Target, Gamma-glutamylcyclotransferase AIG2-like domain-containing protein from Granulicella (residues unprefixed): MKEGLFVYGTLHPDHAPEEIKSVVRSMVPVGKGTVVGNVHDLGEYPALVLTGKRNQRVHGSVFSLPDDPNALKALDQYEEFQPDDPEKSLFVRSKRTVTLADGTRKRCWVYIYNQELPQAS

Starting antibody Fv (heavy chain H:, light chain L:, each numbered sequentially): VH: QVELVQSGAEVKKPGESLKISCKGSGYSFTKYVLGWVRQAPGKGLEWMGIIFPDEDVTRYSPSFQGQVTISADKSISTAYLQWSSLKASDTAMYYCARVLTLVSPGAFAYWGQGTLVTVSS VL: DIALTQPASVSGSPGQSITISCTGTSSDVEGDNPISWYQQHPGKAPKLMIYEDNARPSGVSNRFSGSKSGNTASLTISGLQAEDEADYYCSSADDDELIVVFGGGTKLTVL

The predicted pose of the binder on its target:
């Protein structure tokens, strides 16, 4: 079974930067969906964070990843995910439950922001 | 350095109330999920619940829903576990624990030293 | 609704490899919830050894590895040493329901 990636920001094929464009072009659309979380606009990129409020959902799109193990490695590098040192990672790749538009649920990889948000107050 | 310091051991009688504490330091207290874990003498670990301190949102194990109250005081970086009426079966070691990253509600990497609660006639 | 079953005890000799299993009792999102493993020495708080099925946090020896296949997760300890004698717990986290479950624990004896 091909693994899914939930995209809510710069990894979307319509917005992908040049350094990951070949990986992003190889992804196949699955559909729109939501995950539990909250998104903060950091200017350069959106940041998905955990929430304890299950009704807070982030809208995005699910894509099928290619069968190339280098695809995830390239995405990890772009998102600054360090599997051996997750605490220092900018984003962490983790599987989350995505609810698709038809109500079905799929476990997908998601890059979740792992730094402290700028103070709002 | 991340540190969780719990309140000292308690000896109580059935029917008494109790509130034990867990003070976090060396990190942004409000940004990380903090959980409570029970271990009865000679027994295994039991997840009691978690709190998202920034949102003041709690989730409880079905086994402990209605049995205890988890809360936090953000101004002093402290989480609490509270009983309104202790039972002898509440005799256990109680740990607080912080998640490894901002990403997962359930991978507990930093643990307090534990608070032994003894409830006997 | 997840319950995790572990063997009550396992044993091995110094230098051997051993594997501790952790089996879910239901298969809804079919064991695809992330599994963590904890080591606990007597009188001490647990220590996170593995998270997200197979990842090691900083400071955990590469003698410890995690894997998952179907509804069963495994912790493998290679080059067994005396200090590995401890209790080991798996846990599963449901990110949608925001609940966590621990397995019953496995006592590892090094002979």
């Amino acid at each position: 079974m091909k693994e899914g990636l939930f995209v809510y920001g710069t990894l979307h094929p319509d917005h992908a930067p040049e350094e990951i464009k070949s990986v992003v072009r190889s992804m196949v659309p699955v559909g729109k969906g939501t995950v539990v979380g909250n998104v903060h606009d950091l200017g350069e990129y959106p940041a998905l964070v955990l929430t304890g409020k299950r009704n807070q959902r982030v809208h995005g799109s699910v894509f099928s990843l290619p069968d190339d193990p280098n695809a995830l490695k390239a995405l990890d590098q772009y998102e600054e995910f360090q599997p051996d040192d997750p605490e220092k990672s900018l984003f962490v790749r983790s599987k989350r439950t995505v609810t698709l538009a038809d109500g079905t649920r799929k476990r997908c990889w998601v890059y979740i922001y792992n730094q402290e948000l700028p103070q709002a107050s | 350095q991340v540190e969780l310091v719990q309140s000292g051991a308690e000896v109580k009688k059935p029917g008494e109330s109790l509130k034990i504490s867990c003070k976090g330091s060396g990190y942004s207290f409000t940004k990380y999920v903090l959980g409570w874990v029970r271990q009865a003498p000679g027994k295994g670990l039991e997840w009691m619940g978690i709190i998202f301190p920034d949102e003041d949102v709690t989730r409880y194990s079905p086994s402990f829903q209605g049995q205890v109250t988890i809360s936090a005081d953000k101004s002093i970086s402290t989480a609490y576990l509270q009983w309104s009426s202790l039972k002898a079966s509440d005799t256990a070691m109680y740990y607080c624990a912080r998640v490894l990253t901002l990403v997962s509600p359930g991978a507990f990497a930093y643990w307090g030293q534990g608070t032994l609660v003894t409830v006997s006639s | 609704d997840i319950a995790l079953t572990q063997p009550a005890s396992v044993s091995g000799s110094p230098g051997q490899s051993i594997t501790i299993s952790c089996t879910g009792t239901s298969s809804d999102v079919e064991g695809d919830n992330p599994i963590s493993w904890y080591q606990q020495h007597p009188g001490k708080a647990p220590k996170l050894m593995i998270y997200e099925d197979n990842a090691r946090p900083s400071g955990v020896s590469n003698r410890f590895s995690g894997s998952k296949s179907g509804n069963t997760a495994s912790l493998t300890i290679s080059g067994l040493q005396a200090e590995d004698e401890a209790d080991y717990y798996c846990s599963s986290a449901d990110d949608d329901e925001l609940i966590v479950v621990f397995g019953g624990g496995t006592k590892l004896t090094v002979l």

All structures and binding effects described here are predicted by computation, and none is measured in a laboratory.

## Mutant 1: L:D96E

Once L:D96E is made, the binder is predicted to grip the target more tightly than the starting design does. In CDR-L3, the aspartate forms a salt bridge with target R105 and a backbone hydrogen bond to R54. Glutamate gives up that hydrogen bond but pairs with R57 as well as R105, and lies against V36 and T97. Elsewhere, L:D95 gains a hydrogen bond to T97, H:R59 bonds to the G52 backbone, and L:L98 leaves R54.

The extra methylene probably fits the acid better to this basic patch. This mutant becomes the baseline, the design on which further edits are made.

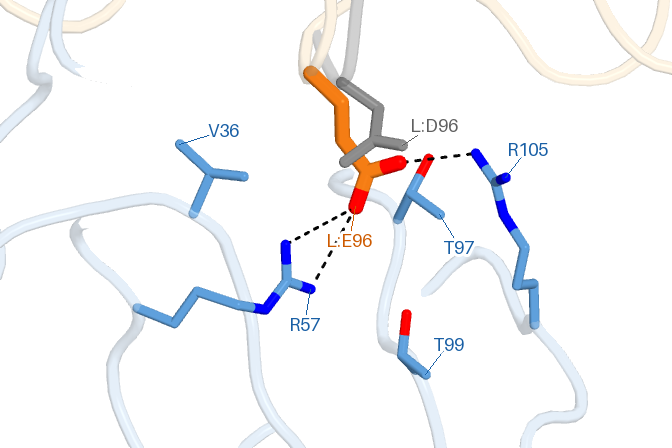
L:D96E, with the old side chain in gray, the new one in orange, and target V36, R57, T97, T99 and R105 in blue. Dashes in these pictures mark polar contacts in a single prediction; the text counts only contacts that most of the models share.

## Mutant 2: H:P105I

Adding H:P105I to the baseline should make predicted binding no different. Proline and isoleucine at this CDR-H3 position both rest against target L50, which seems to accept either nonpolar partner. The H:R59 bond to G52 and the L:E96 contact with V36 disappear without evident cost. The baseline keeps proline.

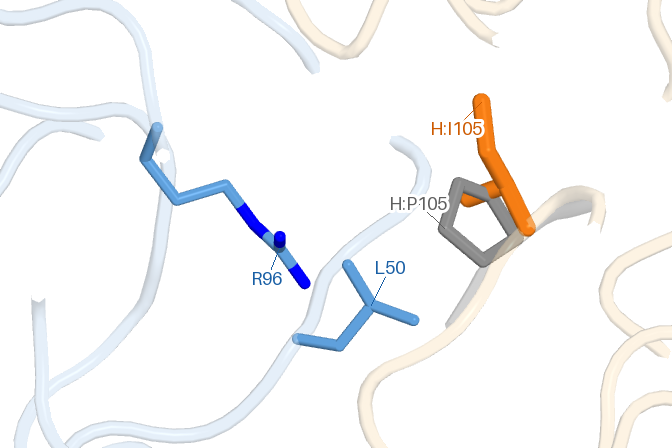
H:P105I beside target L50 and R96.

## Mutant 3: H:V57I and H:A107D

Computed affinity after H:V57I and H:A107D stands above that of the baseline. In CDR-H2, valine touches target G52, and the larger isoleucine extends to K53. Position H:107 in CDR-H3 has no stable target contact before or after. Meanwhile, L:E52 gains a hydrogen bond to the K95 backbone and contact with W109, while L:L98 loses G52.

Fuller coverage of the target loop is a plausible contributor, but the aspartate could act indirectly, and neither edit is tested alone. Both enter the baseline.

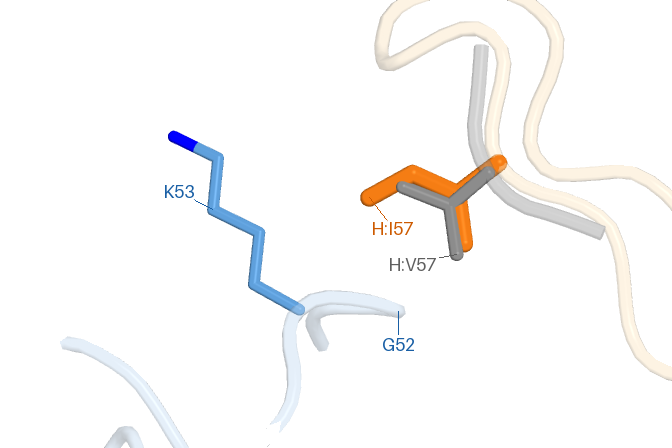
H:V57I beside target G52 and K53.

## Mutant 4: H:E55Q and L:E96V

In our computational screen, H:E55Q with L:E96V is predicted to weaken binding. H:E55 in CDR-H2 hydrogen-bonds to target T51 and the G52 backbone, whereas glutamine only grazes K53. Valine at L:96 still meets V36 and T97 but cannot form the salt bridges with R57 and R105. Each edit removes a carboxylate with polar partners, so either could account for the decline. Neither is kept.

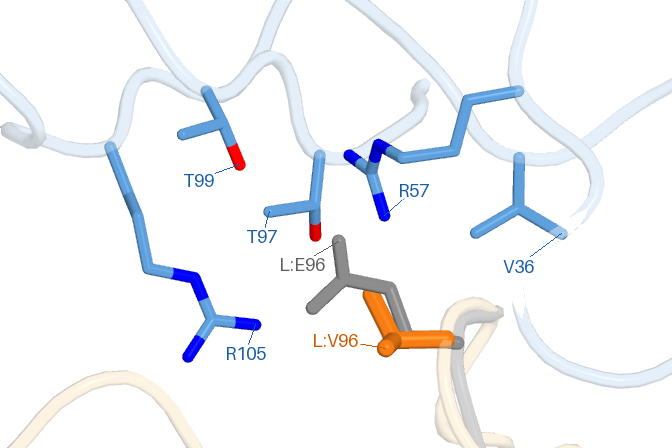
L:E96V among target V36, R57, T97, T99 and R105.

## Mutant 5: H:I57L

With H:I57L present, the binder's hold on the target is expected to stay about the same. Leucine covers target G52 and K53 as isoleucine does, suggesting that side-chain branching matters little here. L:D32 loses its contact with R107. The baseline retains isoleucine.

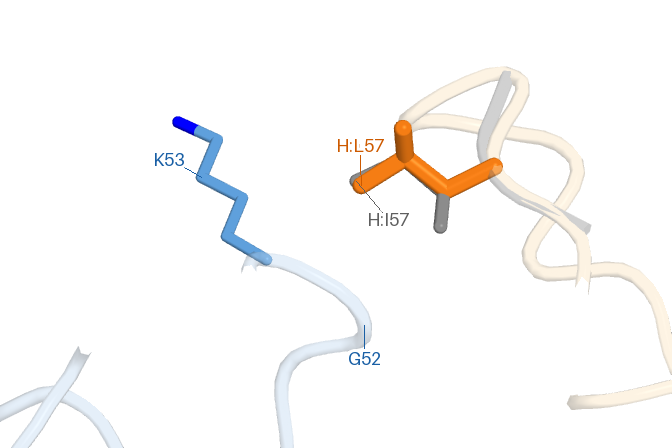
H:I57L next to target G52 and K53.

## Mutant 6: H:T101S and L:E96Y

Once H:T101S and L:E96Y are made, the binder is predicted to grip far more loosely than the baseline does. H:T101 in CDR-H3 sits against target P86 and V92, while serine, lacking the methyl group, only brushes V92 and N114. Tyrosine at L:96 keeps T97 and makes a backbone hydrogen bond to R54, but loses V36 and the salt bridges with R57 and R105.

Lost nonpolar contact and lost charge pairing may both contribute, in proportions this mutant cannot resolve. The pair is dropped.

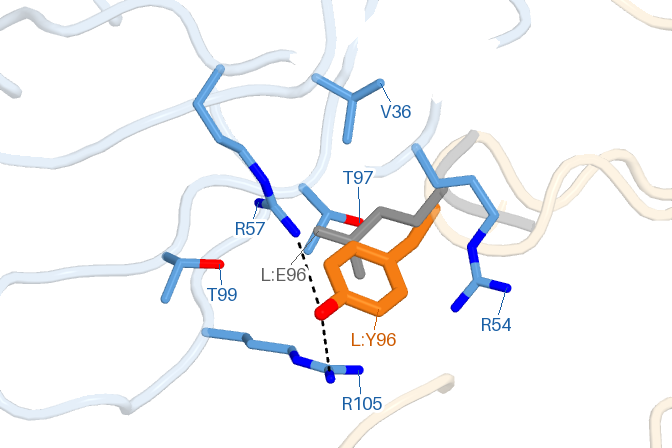
L:E96Y among target V36, R54, R57, T97, T99 and R105.

## Mutant 7: H:L102M

Adding H:L102M should leave modelled binding much as it is. This CDR-H3 residue hydrogen-bonds to target N114 through its backbone and lies along N114 and Q115. Methionine preserves all of this and also reaches E116, to no apparent benefit. Leucine stays.

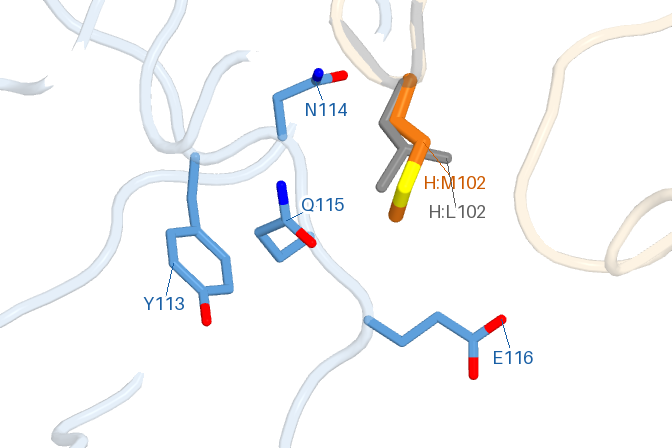
H:L102M alongside target Y113, N114, Q115 and E116.

## Mutant 8: H:Y110R

Predicted affinity after H:Y110R stands level with that of the baseline. The CDR-H3 tyrosine leans on target E87 and hydrogen-bonds to it, and arginine substitutes a salt bridge. The new charge pair may simply offset what the ring and hydroxyl provide. The edit is not carried forward.

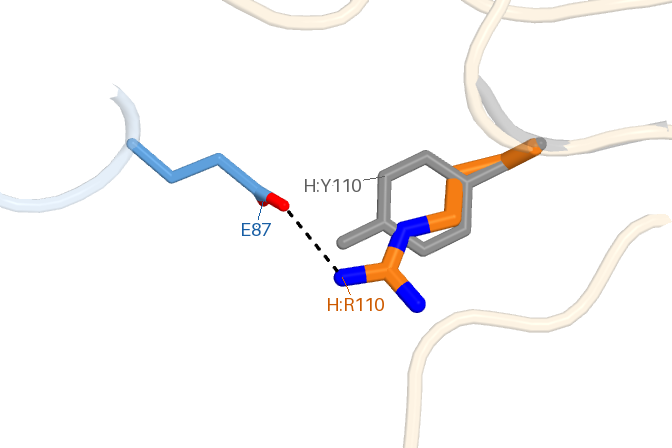
H:Y110R with target E87.

## Mutant 9: L:S58H

Our computational screen predicts that L:S58H leaves binding unchanged. This CDR-L2 position meets target D84 through a hydrogen bond between the two backbones, which histidine retains. That probably explains why the side chain has little influence. The baseline keeps serine.

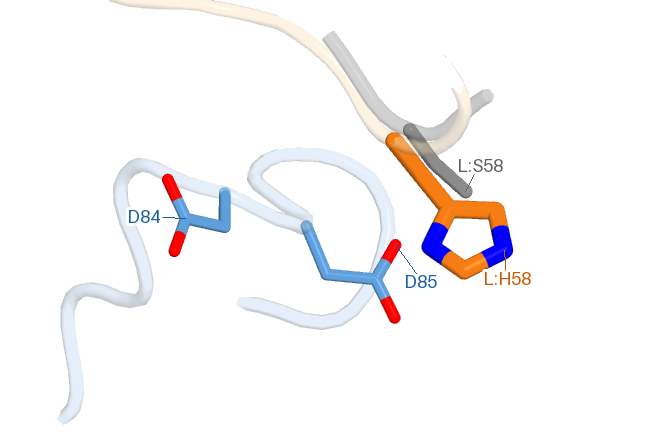
L:S58H near target D84 and D85.

## Mutant 10: H:L102R and L:D32G

With H:L102R and L:D32G present, the binder's grip is expected to hold at the baseline level. Arginine at H:102 keeps the backbone bond to target N114 and the contacts with N114 and Q115, as methionine does. In CDR-L1, glycine replaces the aspartate's contact against R107 with a backbone hydrogen bond to the same residue. Both positions appear tolerant, although opposing effects could cancel. Neither edit is retained.

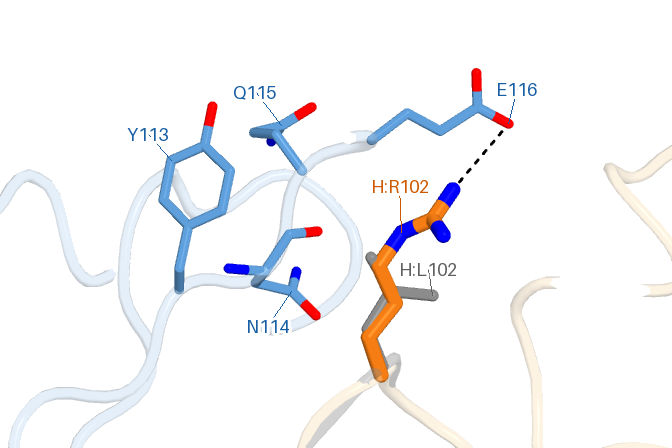
H:L102R alongside target Y113, N114, Q115 and E116.

## Mutant 11: H:T101K

Once H:T101K is made, the modelled binder grips the target far more loosely than the baseline does. Lysine still touches target V92 but loses P86. H:P105 also parts from L50 and L:E52 from W109, and new contacts from L:D32 to K95 and from L:L98 to R54 do not compensate.

A long, charged side chain seems poorly suited to the nonpolar surface that compact threonine covers. Serine in mutant 6 also loses P86, consistent with a need for a close fit. Threonine stays.

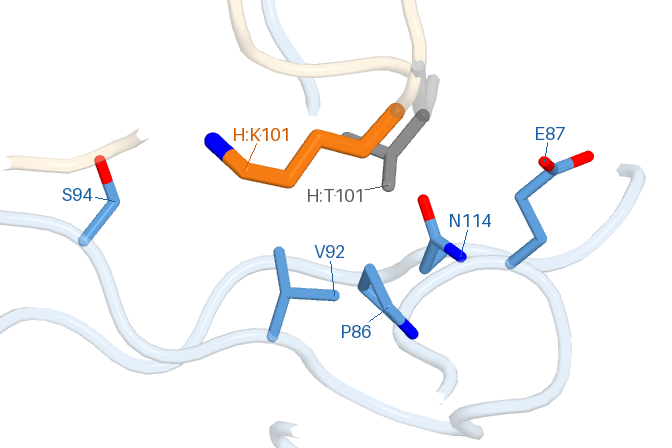
H:T101K among target P86, E87, V92, S94 and N114.

## Mutant 12: L:D32I

Adding L:D32I to the binder should make predicted binding tighter. The aspartate rests against target R107, whereas isoleucine hardly reaches it. The gains appear elsewhere in CDR-L1, where L:D28 forms a salt bridge with R105 and the L:G31 backbone hydrogen-bonds to R107.

Isoleucine may therefore favor a loop shape that presents its neighbors better. Simply removing the acid may not suffice, since glycine brings no gain in mutant 10, albeit alongside another edit. L:D32I joins the baseline.

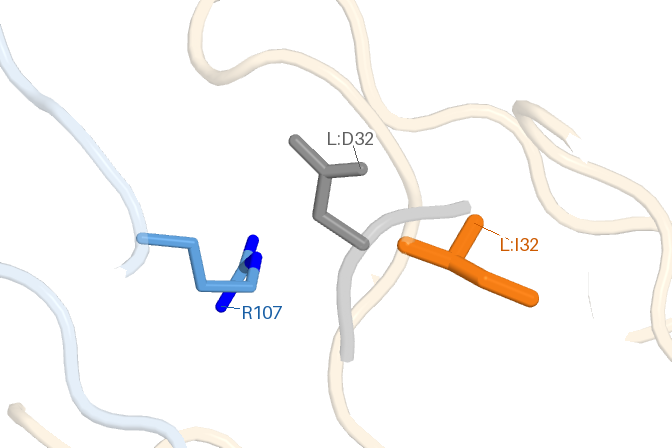
L:D32I with target R107.

## Mutant 13: L:E30Q

Computed affinity after L:E30Q is level with that of the new baseline. Glutamate and glutamine at this CDR-L1 position both only skim target R107. The acid forms no salt bridge, which likely explains why its charge is dispensable. The baseline is unchanged.

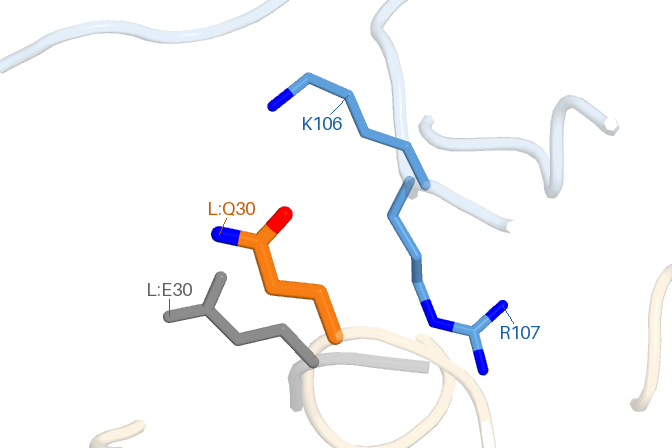
L:E30Q near target K106 and R107.

## Mutant 14: H:K31N

In our computational screen, H:K31N is predicted to leave binding about the same. The CDR-H1 lysine lies against target E116. Asparagine keeps that contact and adds a hydrogen bond, but H:S28 loses its own bond to E116, so the exchange appears even. Lysine is kept.

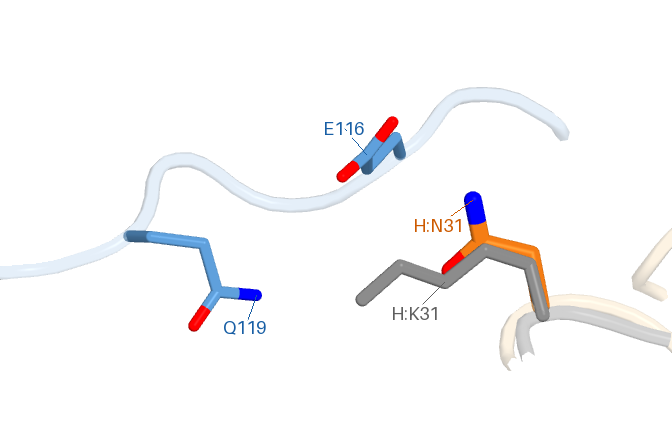
H:K31N near target E116 and Q119.

## Mutant 15: L:E96D

With L:E96D present, the binder's hold on the target is expected to loosen. The restored aspartate keeps T97 and the salt bridges with target R57 and R105, but no longer reaches V36. H:R59 loses its bond to G52, while L:L98 gains contact with G52 and R54.

This agrees with mutant 1 and suggests that glutamate's length matters beyond its charge. The contacts explain this only partly, because mutant 2 loses the same V36 and G52 interactions without penalty. Glutamate stays.

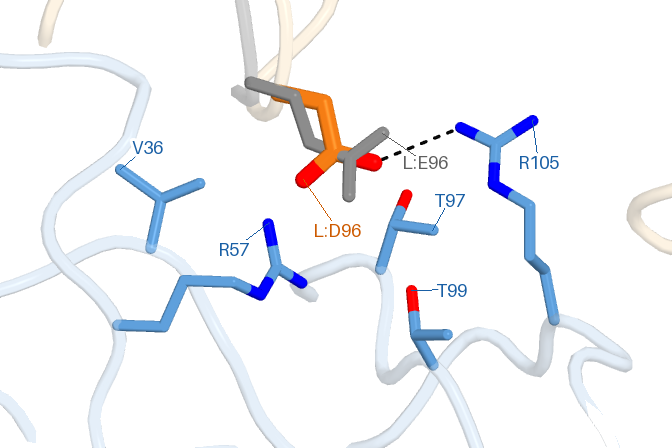
L:E96D among target V36, R57, T97, T99 and R105.

## Mutant 16: H:S104D and L:V29I

Once H:S104D and L:V29I are made, the binder is predicted to grip about as tightly as the baseline does. Position H:104 in CDR-H3 makes only glancing contact with target L50 as either residue. In CDR-L1, isoleucine keeps valine's contacts with R105 and R107 but loses K106. Neither side chain gains a partner, and neither edit is kept.

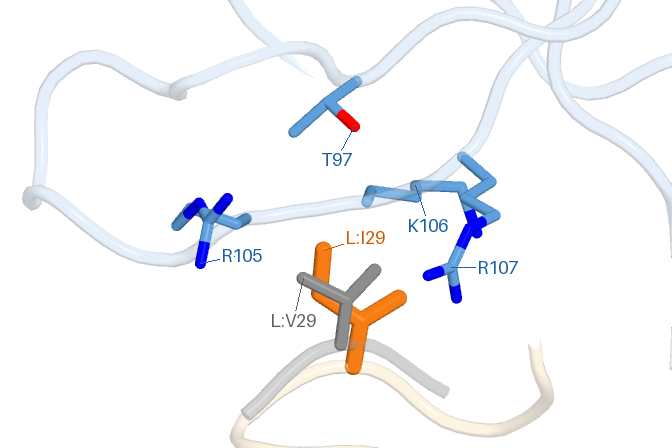
L:V29I beside target T97, R105, K106 and R107.

## Final design

The best design overall is mutant 12, which carries H:V57I, H:A107D, L:D32I and L:D96E and is predicted to bind far better than the start.

Final sequence: VH: QVELVQSGAEVKKPGESLKISCKGSGYSFTKYVLGWVRQAPGKGLEWMGIIFPDEDITRYSPSFQGQVTISADKSISTAYLQWSSLKASDTAMYYCARVLTLVSPGDFAYWGQGTLVTVSS VL: DIALTQPASVSGSPGQSITISCTGTSSDVEGINPISWYQQHPGKAPKLMIYEDNARPSGVSNRFSGSKSGNTASLTISGLQAEDEADYYCSSADDEELIVVFGGGTKLTVL

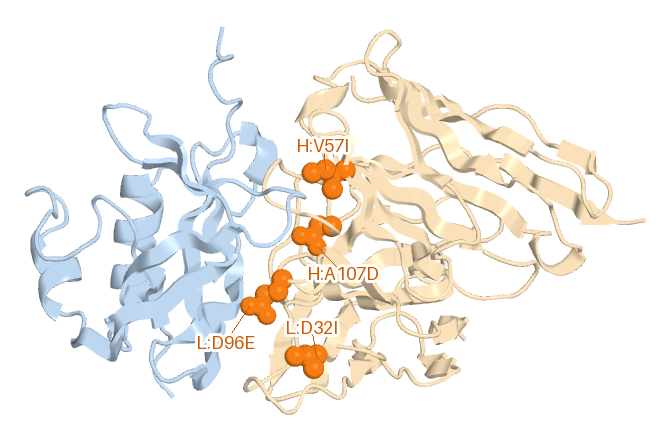
The final complex, with the target in pale blue, the binder in pale orange, and side chains that differ from the start as orange spheres.

## What the target wants from a binder

The predictions favor light-chain acids that reach the target's basic residues: L:E96 at R57 and R105, L:D95 at R107, L:E97 at R54, and L:D28 at R105. Of these, only L:96 is varied, and there glutamate is preferred to aspartate. At L:32, isoleucine is favored over aspartate, apparently through its neighbors.

On the heavy chain, they favor compact threonine at H:101 against P86 and V92. The target loop from L50 to K53 is met by nonpolar H:F52, H:P105 and isoleucine or leucine at H:57, with hydrogen bonds from H:E55. Any credit for enlarging H:57 remains shared with H:A107D. Target E87 pairs with H:R98 and accepts tyrosine or arginine at H:110. H:V103, L:Y51 and L:E52 also line the modelled interface but are untested.

The predictions argue against lysine at H:101 and a shorter acid at L:96, and against the pairs H:T101S with L:E96Y and H:E55Q with L:E96V. They show little to gain from the side-chain swaps tried at H:102 and L:58, which bond through the backbone, or at the marginal positions L:30 and H:104.